The target is a cold shock domain-containing protein from the Terrabacteria group. Cold shock domains are small folds best known for binding single-stranded nucleic acids. The binder is a nanobody, and the aim is to learn which changes in it suit this surface. Every structure here is a model, and every ranking comes from a prediction program's scoring of the modelled interface, not from an experiment.

Target sequence: MAAAIDDGKITKIKGSDRQTGTVLWYSSARGFGFITSQSGPDVFVHRRAIVDGSILQEGQIVDYVEVAGQKGPQADEVRVRTP

Starting nanobody: QVQLQESGGGLVQAGGSLRLSCATSTHLSNFVNVAWFRQAPGKEREFVAVLYLYIDETDYANSVKNRFTISRDNAKNTVYLQMNSLKPEDTAVYYCAASGRGSPYLRPSTFDNWGQGTQVTVSS

The predicted pose of the binder on its target:
Amino acid sequence: MAAAIDDGKITKIKGSDRQTGTVLWYSSARGFGFITSQSGPDVFVHRRAIVDGSILQEGQIVDYVEVAGQKGPQADEVRVRTP
Amino acid sequence: QVQLQESGGGLVQAGGSLRLSCATSTHLSNFVNVAWFRQAPGKEREFVAVLYLYIDETDYANSVKNRFTISRDNAKNTVYLQMNSLKPEDTAVYYCAASGRGSPYLRPSTFDNWGQGTQVTVSS
Repeated sequence: MAAAIDDGKITKIKGSDRQTGTVLWYSSARGFGFITSQSGPDVFVHRRAIVDGSILQEGQIVDYVEVAGQKGPQADEVRVRTP
Repeated sequence: QVQLQESGGGLVQAGGSLRLSCATSTHLSNFVNVAWFRQAPGKEREFVAVLYLYIDETDYANSVKNRFTISRDNAKNTVYLQMNSLKPEDTAVYYCAASGRGSPYLRPSTFDNWGQGTQVTVSS
């Protein structure tokens, strides 16, 4: 089940499984970054979407729900996957 | 191949203003960051201003804060640098640069698209 978040409202879209990706880069100062998707374009991540309290670092493996954003795909419910 | 073209440079007296333009050959939404750099004679290219397109935020080198403003016009695929209260030390070639998904760092090496530069000369 995946949802798009727009202006604080949850808009239902077709259900999707959680995706796995690699943090391409993340700026803690600016509160955003990008995740390399396994199956599509790079995915925008804002700090508000990171639900496990992590500060993302380049190279970390994360899982997330991909949602539609105004400028392309973005990540929600992002968690760092640890070995 | 993406092309960036700067314009609007010239000679201006100290205290004056100029607006530089950076026209791109593609939609601005194809970039993550667009930035201005400058290079004075005998010096290394240095950061001036950046527009973070995904979050609509800007940042500036300390030497130009409150005097320079970066902005954009998405319909024209153009980024601007408004330079007010110009000083002789602002004399330089100004370059527009754009990055895709690359890097958050604001060093010249992390930008993969560059314009040819436009000369700004501020006389005392």

Residues are numbered sequentially along each chain, so nanobody numbers may differ from standard antibody schemes. The site on the target is a strand surface rich in aromatics, with W25, F32, F34 and F44 at its heart. Charged residues sit in the loops around it: R30, D42 and K71. In the starting model, the binder's CDR2 covers much of this surface, with Y52, Y54 and I55 against the aromatics and E57 and D59 paired with R30. CDR1 adds V32 against F34. CDR3 reaches W25 and D42 through R101, G102 and P104.

Trial 1 makes one edit in CDR3, S103G. In the starting model S103 only grazes the target's W25. The edited design ranks worse, so S103 stays. The model no longer places the complex confidently, and such a light contact does not explain why.

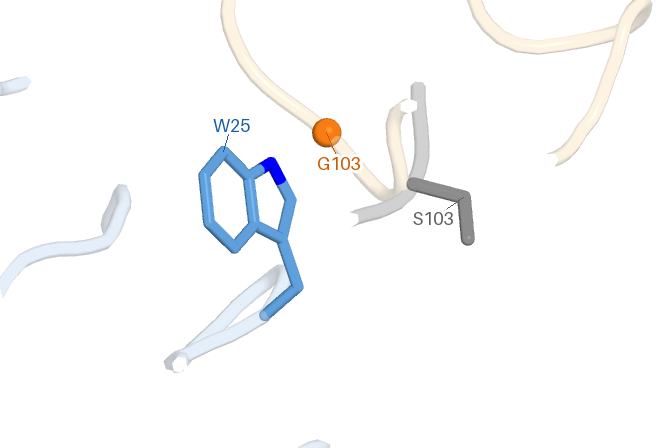
S103G beside the target's W25, with the old side chain in gray, the new one in orange and the target in blue. Each close-up shows one of several predicted models, with close polar atoms joined by dashes; the text follows the consensus of the predictions, so the two can differ.

Trial 2 combines N30S/V32P in CDR1 with Y54W in CDR2. N30 has no steady contact, V32 rests on F34, and Y54 lies against F34, F44 and K71 while its side chain hydrogen-bonds to K71's backbone. Together the edits rank worse and are dropped. With no reliable pose there are no new contacts to read, and nothing separates the three effects.

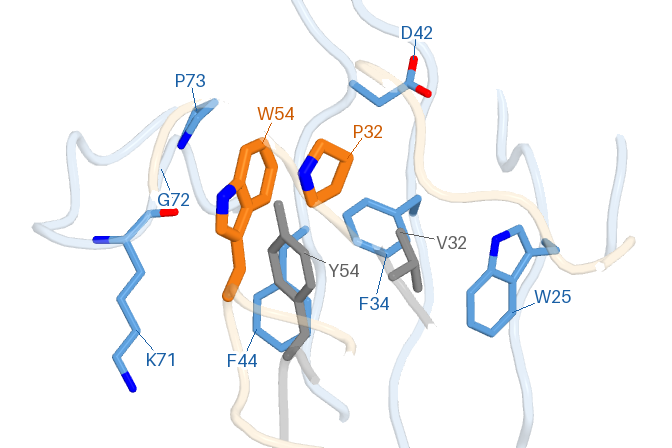
Y54W and V32P near the target's F34, F44 and K71.

Trial 3 pairs S29K in CDR1 with Y52F in CDR2. S29 has no steady partner, whereas Y52 packs against R30 and F32. Y52F removes only a hydroxyl and keeps the ring. This pair also ranks worse, and the best design so far is still the starting one. The contacts offer no clear reason, since Y52's hydroxyl had no listed hydrogen bond to lose.

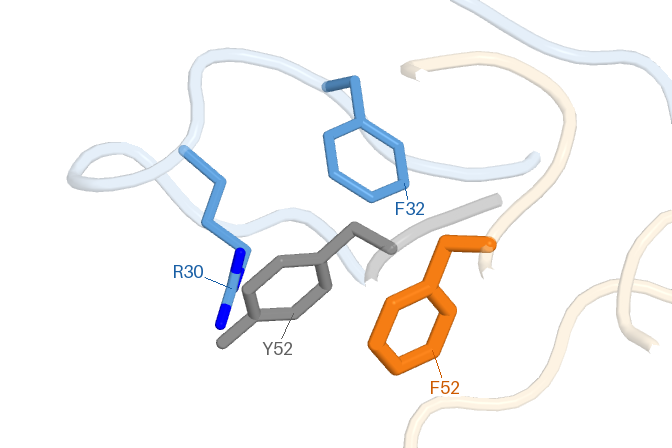
Y52F beside the target's R30 and F32.

Trial 4 edits CDR2 and CDR3 at once: T58I/G102M/P104H. T58 lightly touches R30, G102 makes a backbone hydrogen bond to W25, and P104 packs on W25. The result ranks worse, and none of the three is kept. The model finds no dependable placement. One possible reason is size: methionine adds bulk where glycine had none, close to W25.

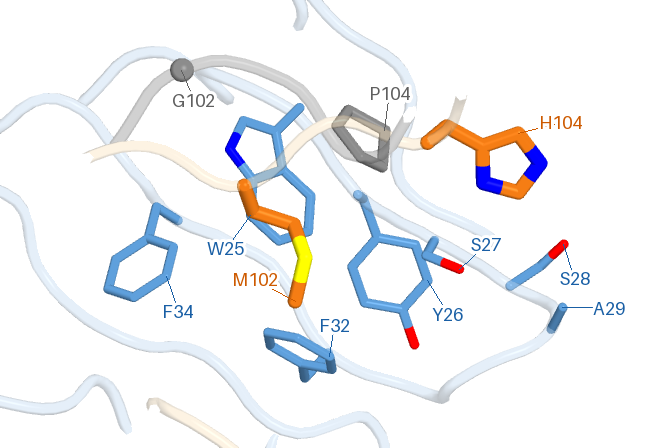
G102M and P104H, laid onto the earlier design's pose, near the target's W25, S27 and F34.

Trial 5 brings together N30S, Y52G and S103G. The main contact at stake is Y52's packing on R30 and F32, because N30 has no steady contact and S103 has only a slight one with W25. Again the design ranks worse and the edits are discarded. Glycine gives up the whole aromatic ring at position 52, which probably hurts, although the other two edits may contribute.

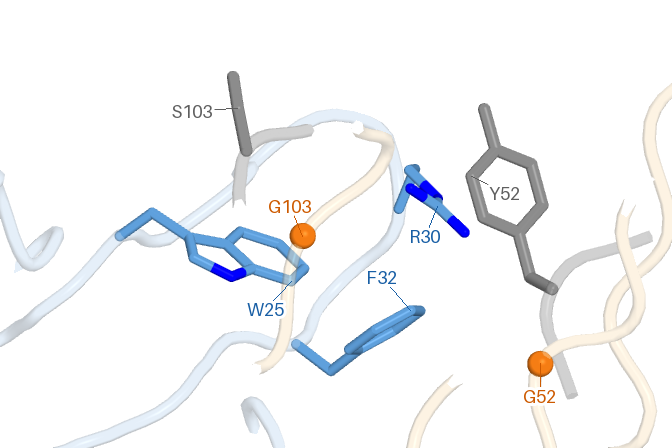
Y52G and S103G near the target's R30, F32 and W25.

Trial 6 tries V32M/T58Q/D59W. V32 packs on F34, T58 lightly touches R30, and D59 both packs on R30 and forms a salt bridge with it. Ranked against the best design so far, the combination is worse, and all three positions revert. No trustworthy contacts emerge. Replacing D59's negative charge with a neutral ring would cost the pairing with R30, a likely but unisolated factor.

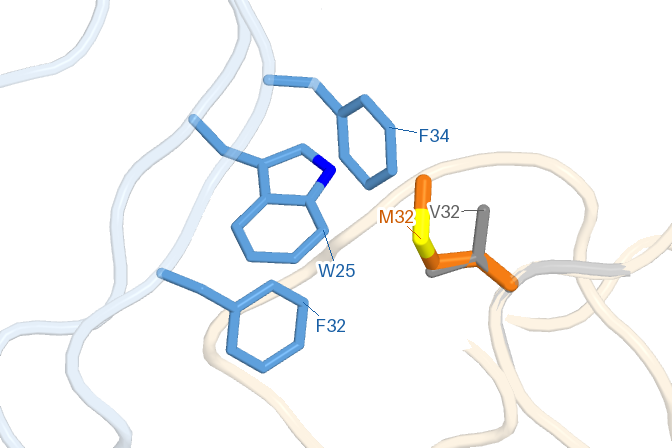
V32M, laid onto the earlier design's pose, near the target's W25, F32 and F34.

Trial 7 joins S29K/N33V in CDR1 with Y54W in CDR2. Neither S29 nor N33 has a steady target contact, while Y54 packs on F34, F44 and K71 and hydrogen-bonds to K71's backbone. This design ranks better, and all three edits carry forward. W54 keeps the packing and adds G72, but the side-chain hydrogen bond disappears. Tryptophan's larger aromatic surface may suit this patch, though K29 and V33 could also matter without touching the target.

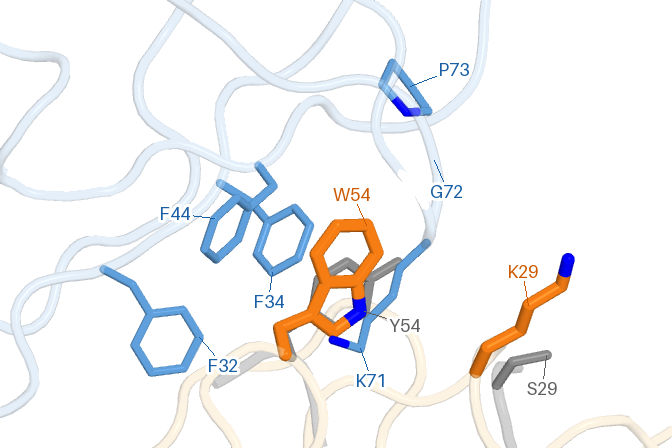
Y54W and S29K near the target's F34, F44, K71 and G72.

Trial 8 tests L53K/W54Q/S103N on the new best design. L53 grazes K71, W54 covers F34, F44, K71 and G72, and S103 grazes W25. The set ranks far worse, so L53, W54 and S103 remain. The predicted pose is no longer reliable. Q54 is polar and lacks the ring that lay on F34 and F44, which is a plausible part of the loss.

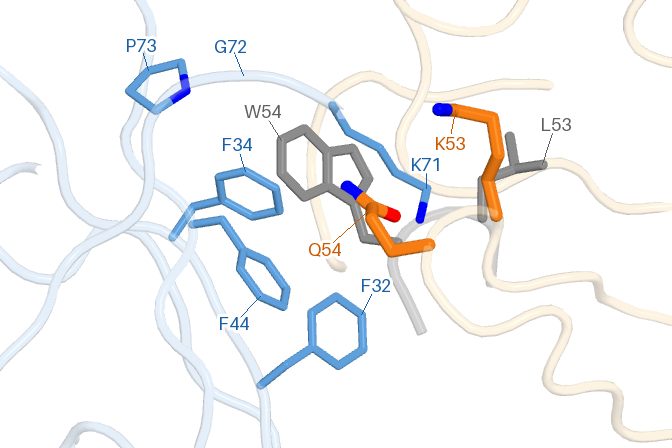
W54Q and L53K, laid onto the earlier design's pose, near the target's F34, F44 and K71.

Trial 9 stays in CDR3 with G102L/S103T. G102 supplies a backbone hydrogen bond to W25, and S103 sits lightly beside the same residue. Far worse is the ranking, and both edits are rejected. As with methionine earlier, a bulky side chain at 102 may not fit well near W25, but T103 changes at the same time.

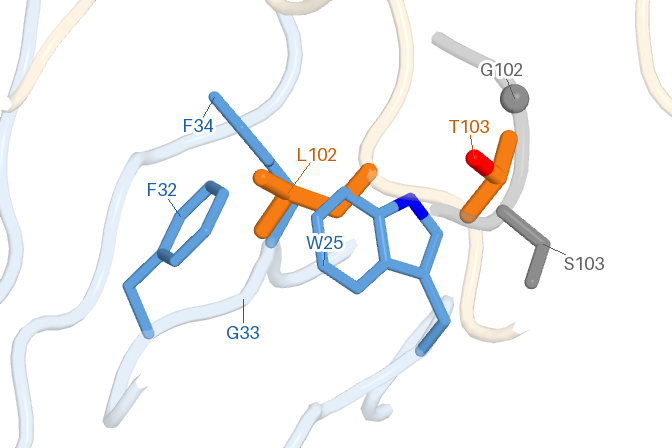
G102L and S103T, laid onto the earlier design's pose, near the target's W25, F32 and F34.

Trial 10 is a single edit, R101D. R101 makes a backbone hydrogen bond to W25, and its side chain packs against D42. The edit ranks far worse, and R101 is retained. Here the cause can be tied to one position: the swap probably sets a negative charge near the negative D42, where a positive one had been.

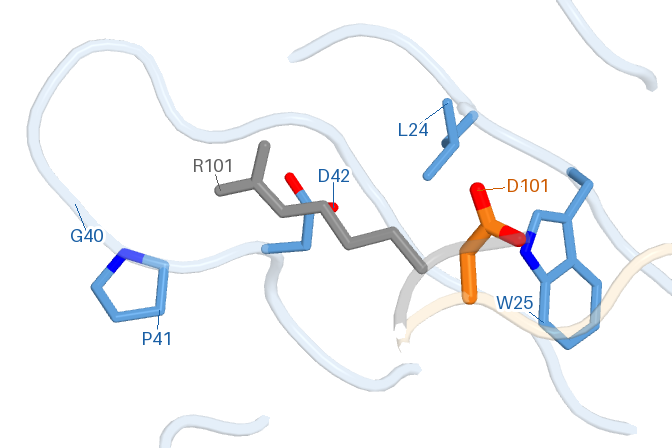
R101D, laid onto the earlier design's pose, near the target's L24, W25 and D42.

Trial 11 changes two CDR2 residues, I55G/E57V. I55 packs on R30, F32 and F44, and E57 forms a salt bridge with R30. The pair ranks far worse and goes no further. One edit strips away a greasy side chain and the other a charge, so either loss could matter; the trial cannot divide the blame.

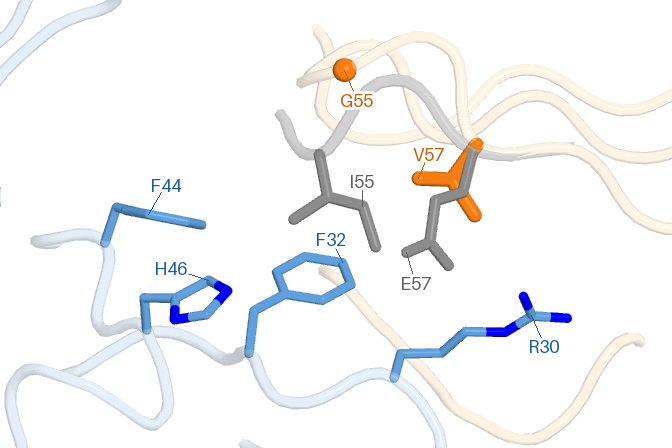
I55G and E57V, laid onto the earlier design's pose, near the target's R30, F32 and F44.

Trial 12 combines Y52E with G102F. Y52 packs on R30 and F32, while G102 holds its backbone hydrogen bond to W25. Both edits are set aside, because the design ranks far worse. Glutamate could in principle pair with R30, but it cannot replace the ring against F32. The bulk of F102 may add to the problem.

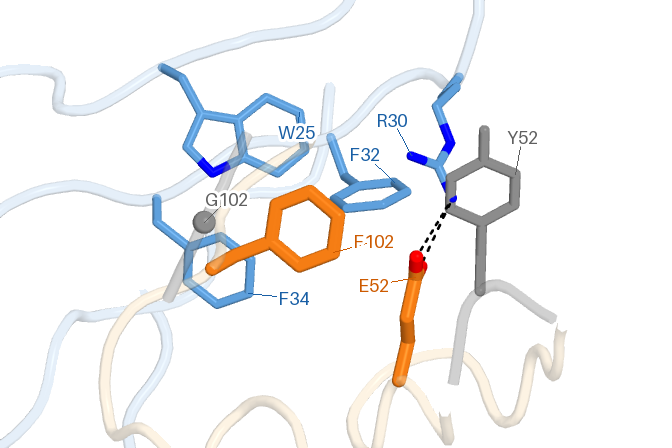
G102F and Y52E near the target's W25, R30 and F32.

Trial 13 returns to S103G, now alongside K29, V33 and W54. S103 still only grazes W25. This time the edit ranks better, and G103 joins the best design so far. G103 touches W25 as lightly as serine did, and V32 loses its packing on F32, so the contacts do not account for the gain. The same edit ranked worse on the starting design, which suggests that its effect depends on its surroundings.

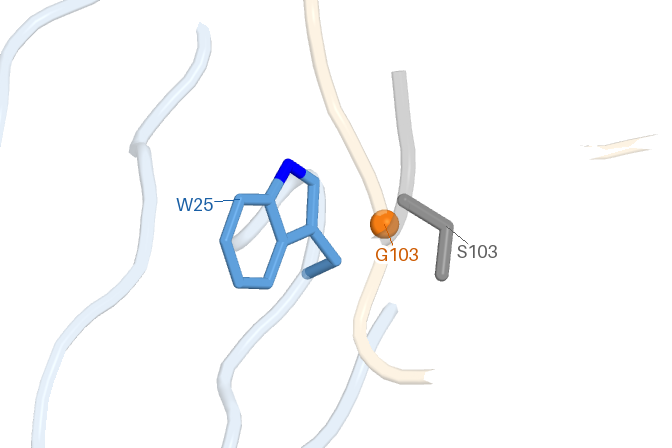
S103G beside the target's W25.

Trial 14 edits D59F/R101L/G103Q. D59 has its salt bridge with R30. R101 packs on L24, hydrogen-bonds to W25 through its backbone and pairs with D42, while G103 lightly touches W25. The combination ranks far worse, leaving all three residues as they were. Two charged side chains with opposite-charge partners become neutral, a probable cost, though their shares cannot be separated.

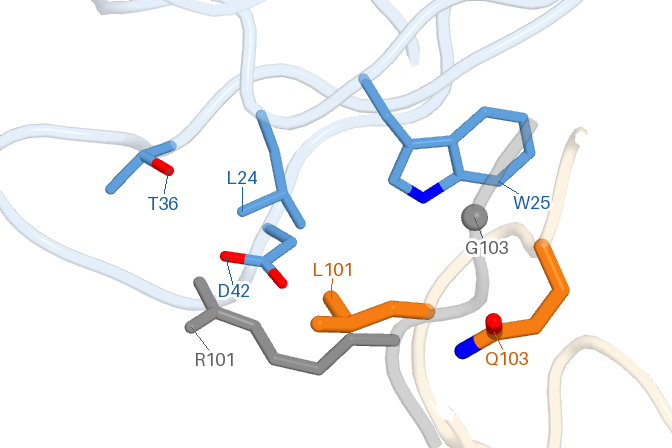
R101L and G103Q, laid onto the earlier design's pose, near the target's L24, W25, T36 and D42.

Trial 15 revisits CDR1 with N30S/V32P. N30 has no steady contact, and V32 packs on F34. Neither edit is adopted: the pair ranks far worse. The model gives no pose firm enough to show what P32 would touch, and the old contacts alone do not explain so large a drop.

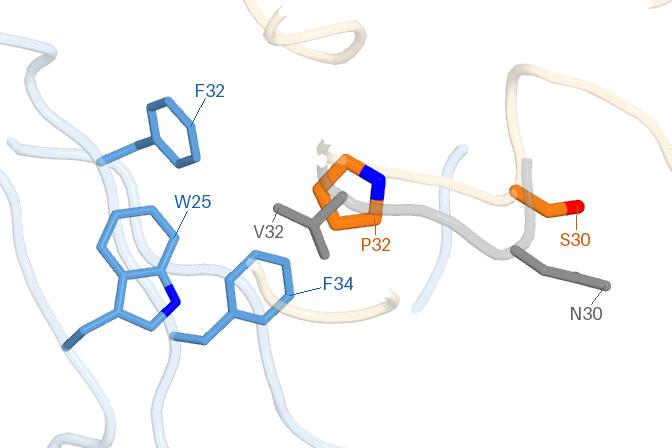
V32P and N30S near the target's W25, F32 and F34.

Trial 16 tests Y52F alone. Y52 packs on R30 and F32, and the edit removes just its hydroxyl. The design ranks far worse, so tyrosine stays. No listed hydrogen bond is lost, and the size of the effect remains unexplained.

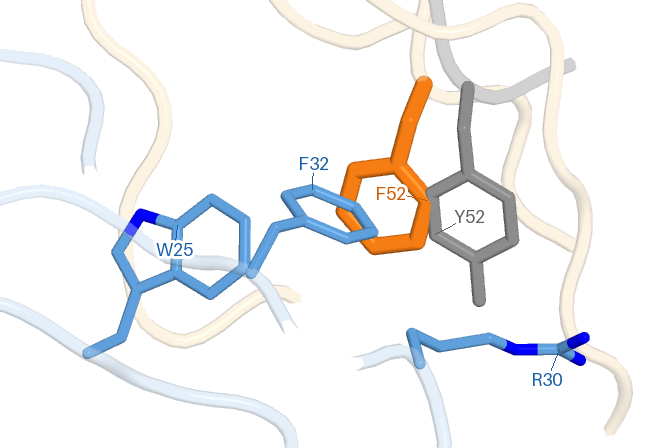
Y52F near the target's R30, F32 and W25.

Trial 17 repeats N30S/V32P and adds L53P in CDR2. N30 has no steady contact, V32 packs on F34, and L53 grazes K71. The trio ranks better and is carried forward. P32 now packs on W25 and F34, P53 makes a backbone hydrogen bond to K71, and K29 packs on K71, while R101 loses its backbone hydrogen bond to W25. Since N30S/V32P ranked far worse on this same background, L53P makes the difference, perhaps by suiting the loop's shape beside K71.

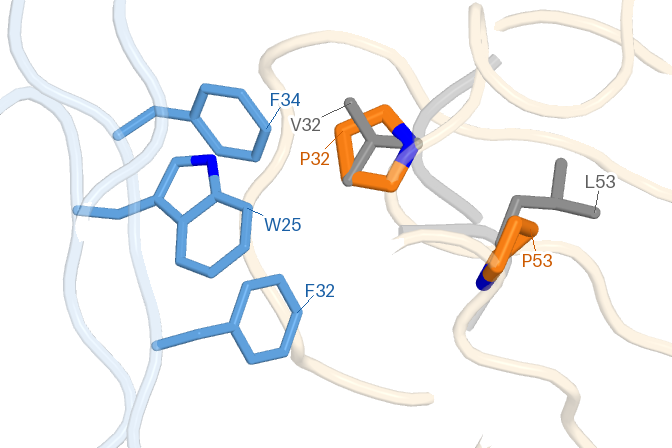
V32P and L53P near the target's W25, F32 and F34.

Trial 18 joins F31L in CDR1 with Y52F in CDR2. F31 has no steady contact, and Y52 packs on R30 and F32. The pair ranks better, and both edits are kept. F52 holds the same packing. Elsewhere, S30's side chain gains a hydrogen bond to K71's backbone, and R101 regains its backbone bond to W25 and adds a hydrogen bond to T36. In exchange, P32 loses W25, I55 loses R30, and D56 loses a salt bridge with K71. Y52F failed to help alone on an earlier background, so either F31L or the newer CDR1 and CDR2 residues may make it acceptable.

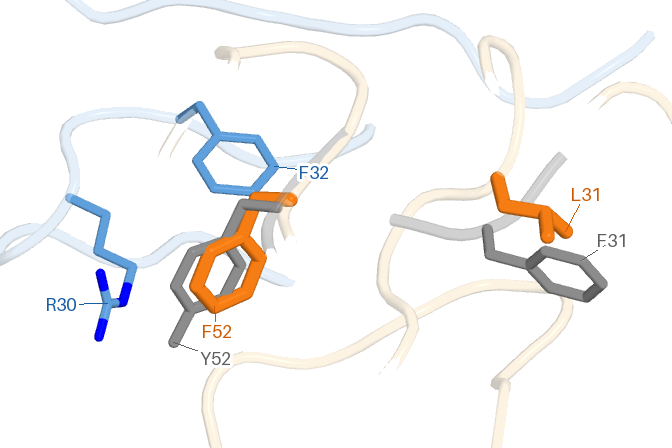
Y52F and F31L near the target's R30 and F32.

That last design is the overall best, and it ranks far better than the starting nanobody. Its predicted interface is confident.

Final nanobody: QVQLQESGGGLVQAGGSLRLSCATSTHLKSLPVVAWFRQAPGKEREFVAVLFPWIDETDYANSVKNRFTISRDNAKNTVYLQMNSLKPEDTAVYYCAASGRGGPYLRPSTFDNWGQGTQVTVSS

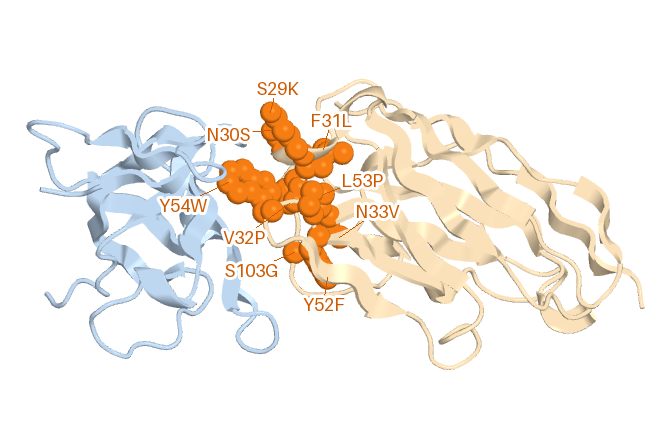
The whole final complex, with the target in pale blue, the binder in pale orange and the side chains that differ from the start as orange spheres.

What this target wants, as far as the predictions go, is an aromatic and greasy centre framed by matching charges. At 54, a broad aromatic such as tryptophan is favored over F34, F44 and K71. At 52, every best design keeps a ring against R30 and F32; glycine and glutamate rank worse, though always with other edits, and phenylalanine does well only in the last background. I55 fills the space by F32 and F44, and its one replacement, glycine, fares badly alongside E57V.

Charge matters at the edges. The predictions favor acids at 57 and 59 facing R30, though neither was tested alone, and a positive residue at 101 facing D42, where aspartate alone ranks far worse. G102 is best left small beside W25: methionine, leucine and phenylalanine all rank worse, each in company. P104 also packs there, but its only replacement came in a group.

The loops call for more caution. Proline at 32 is favored only together with proline at 53, and glycine at 103 helps only after other edits. An edit that fails on one background may therefore merit another try on a later one.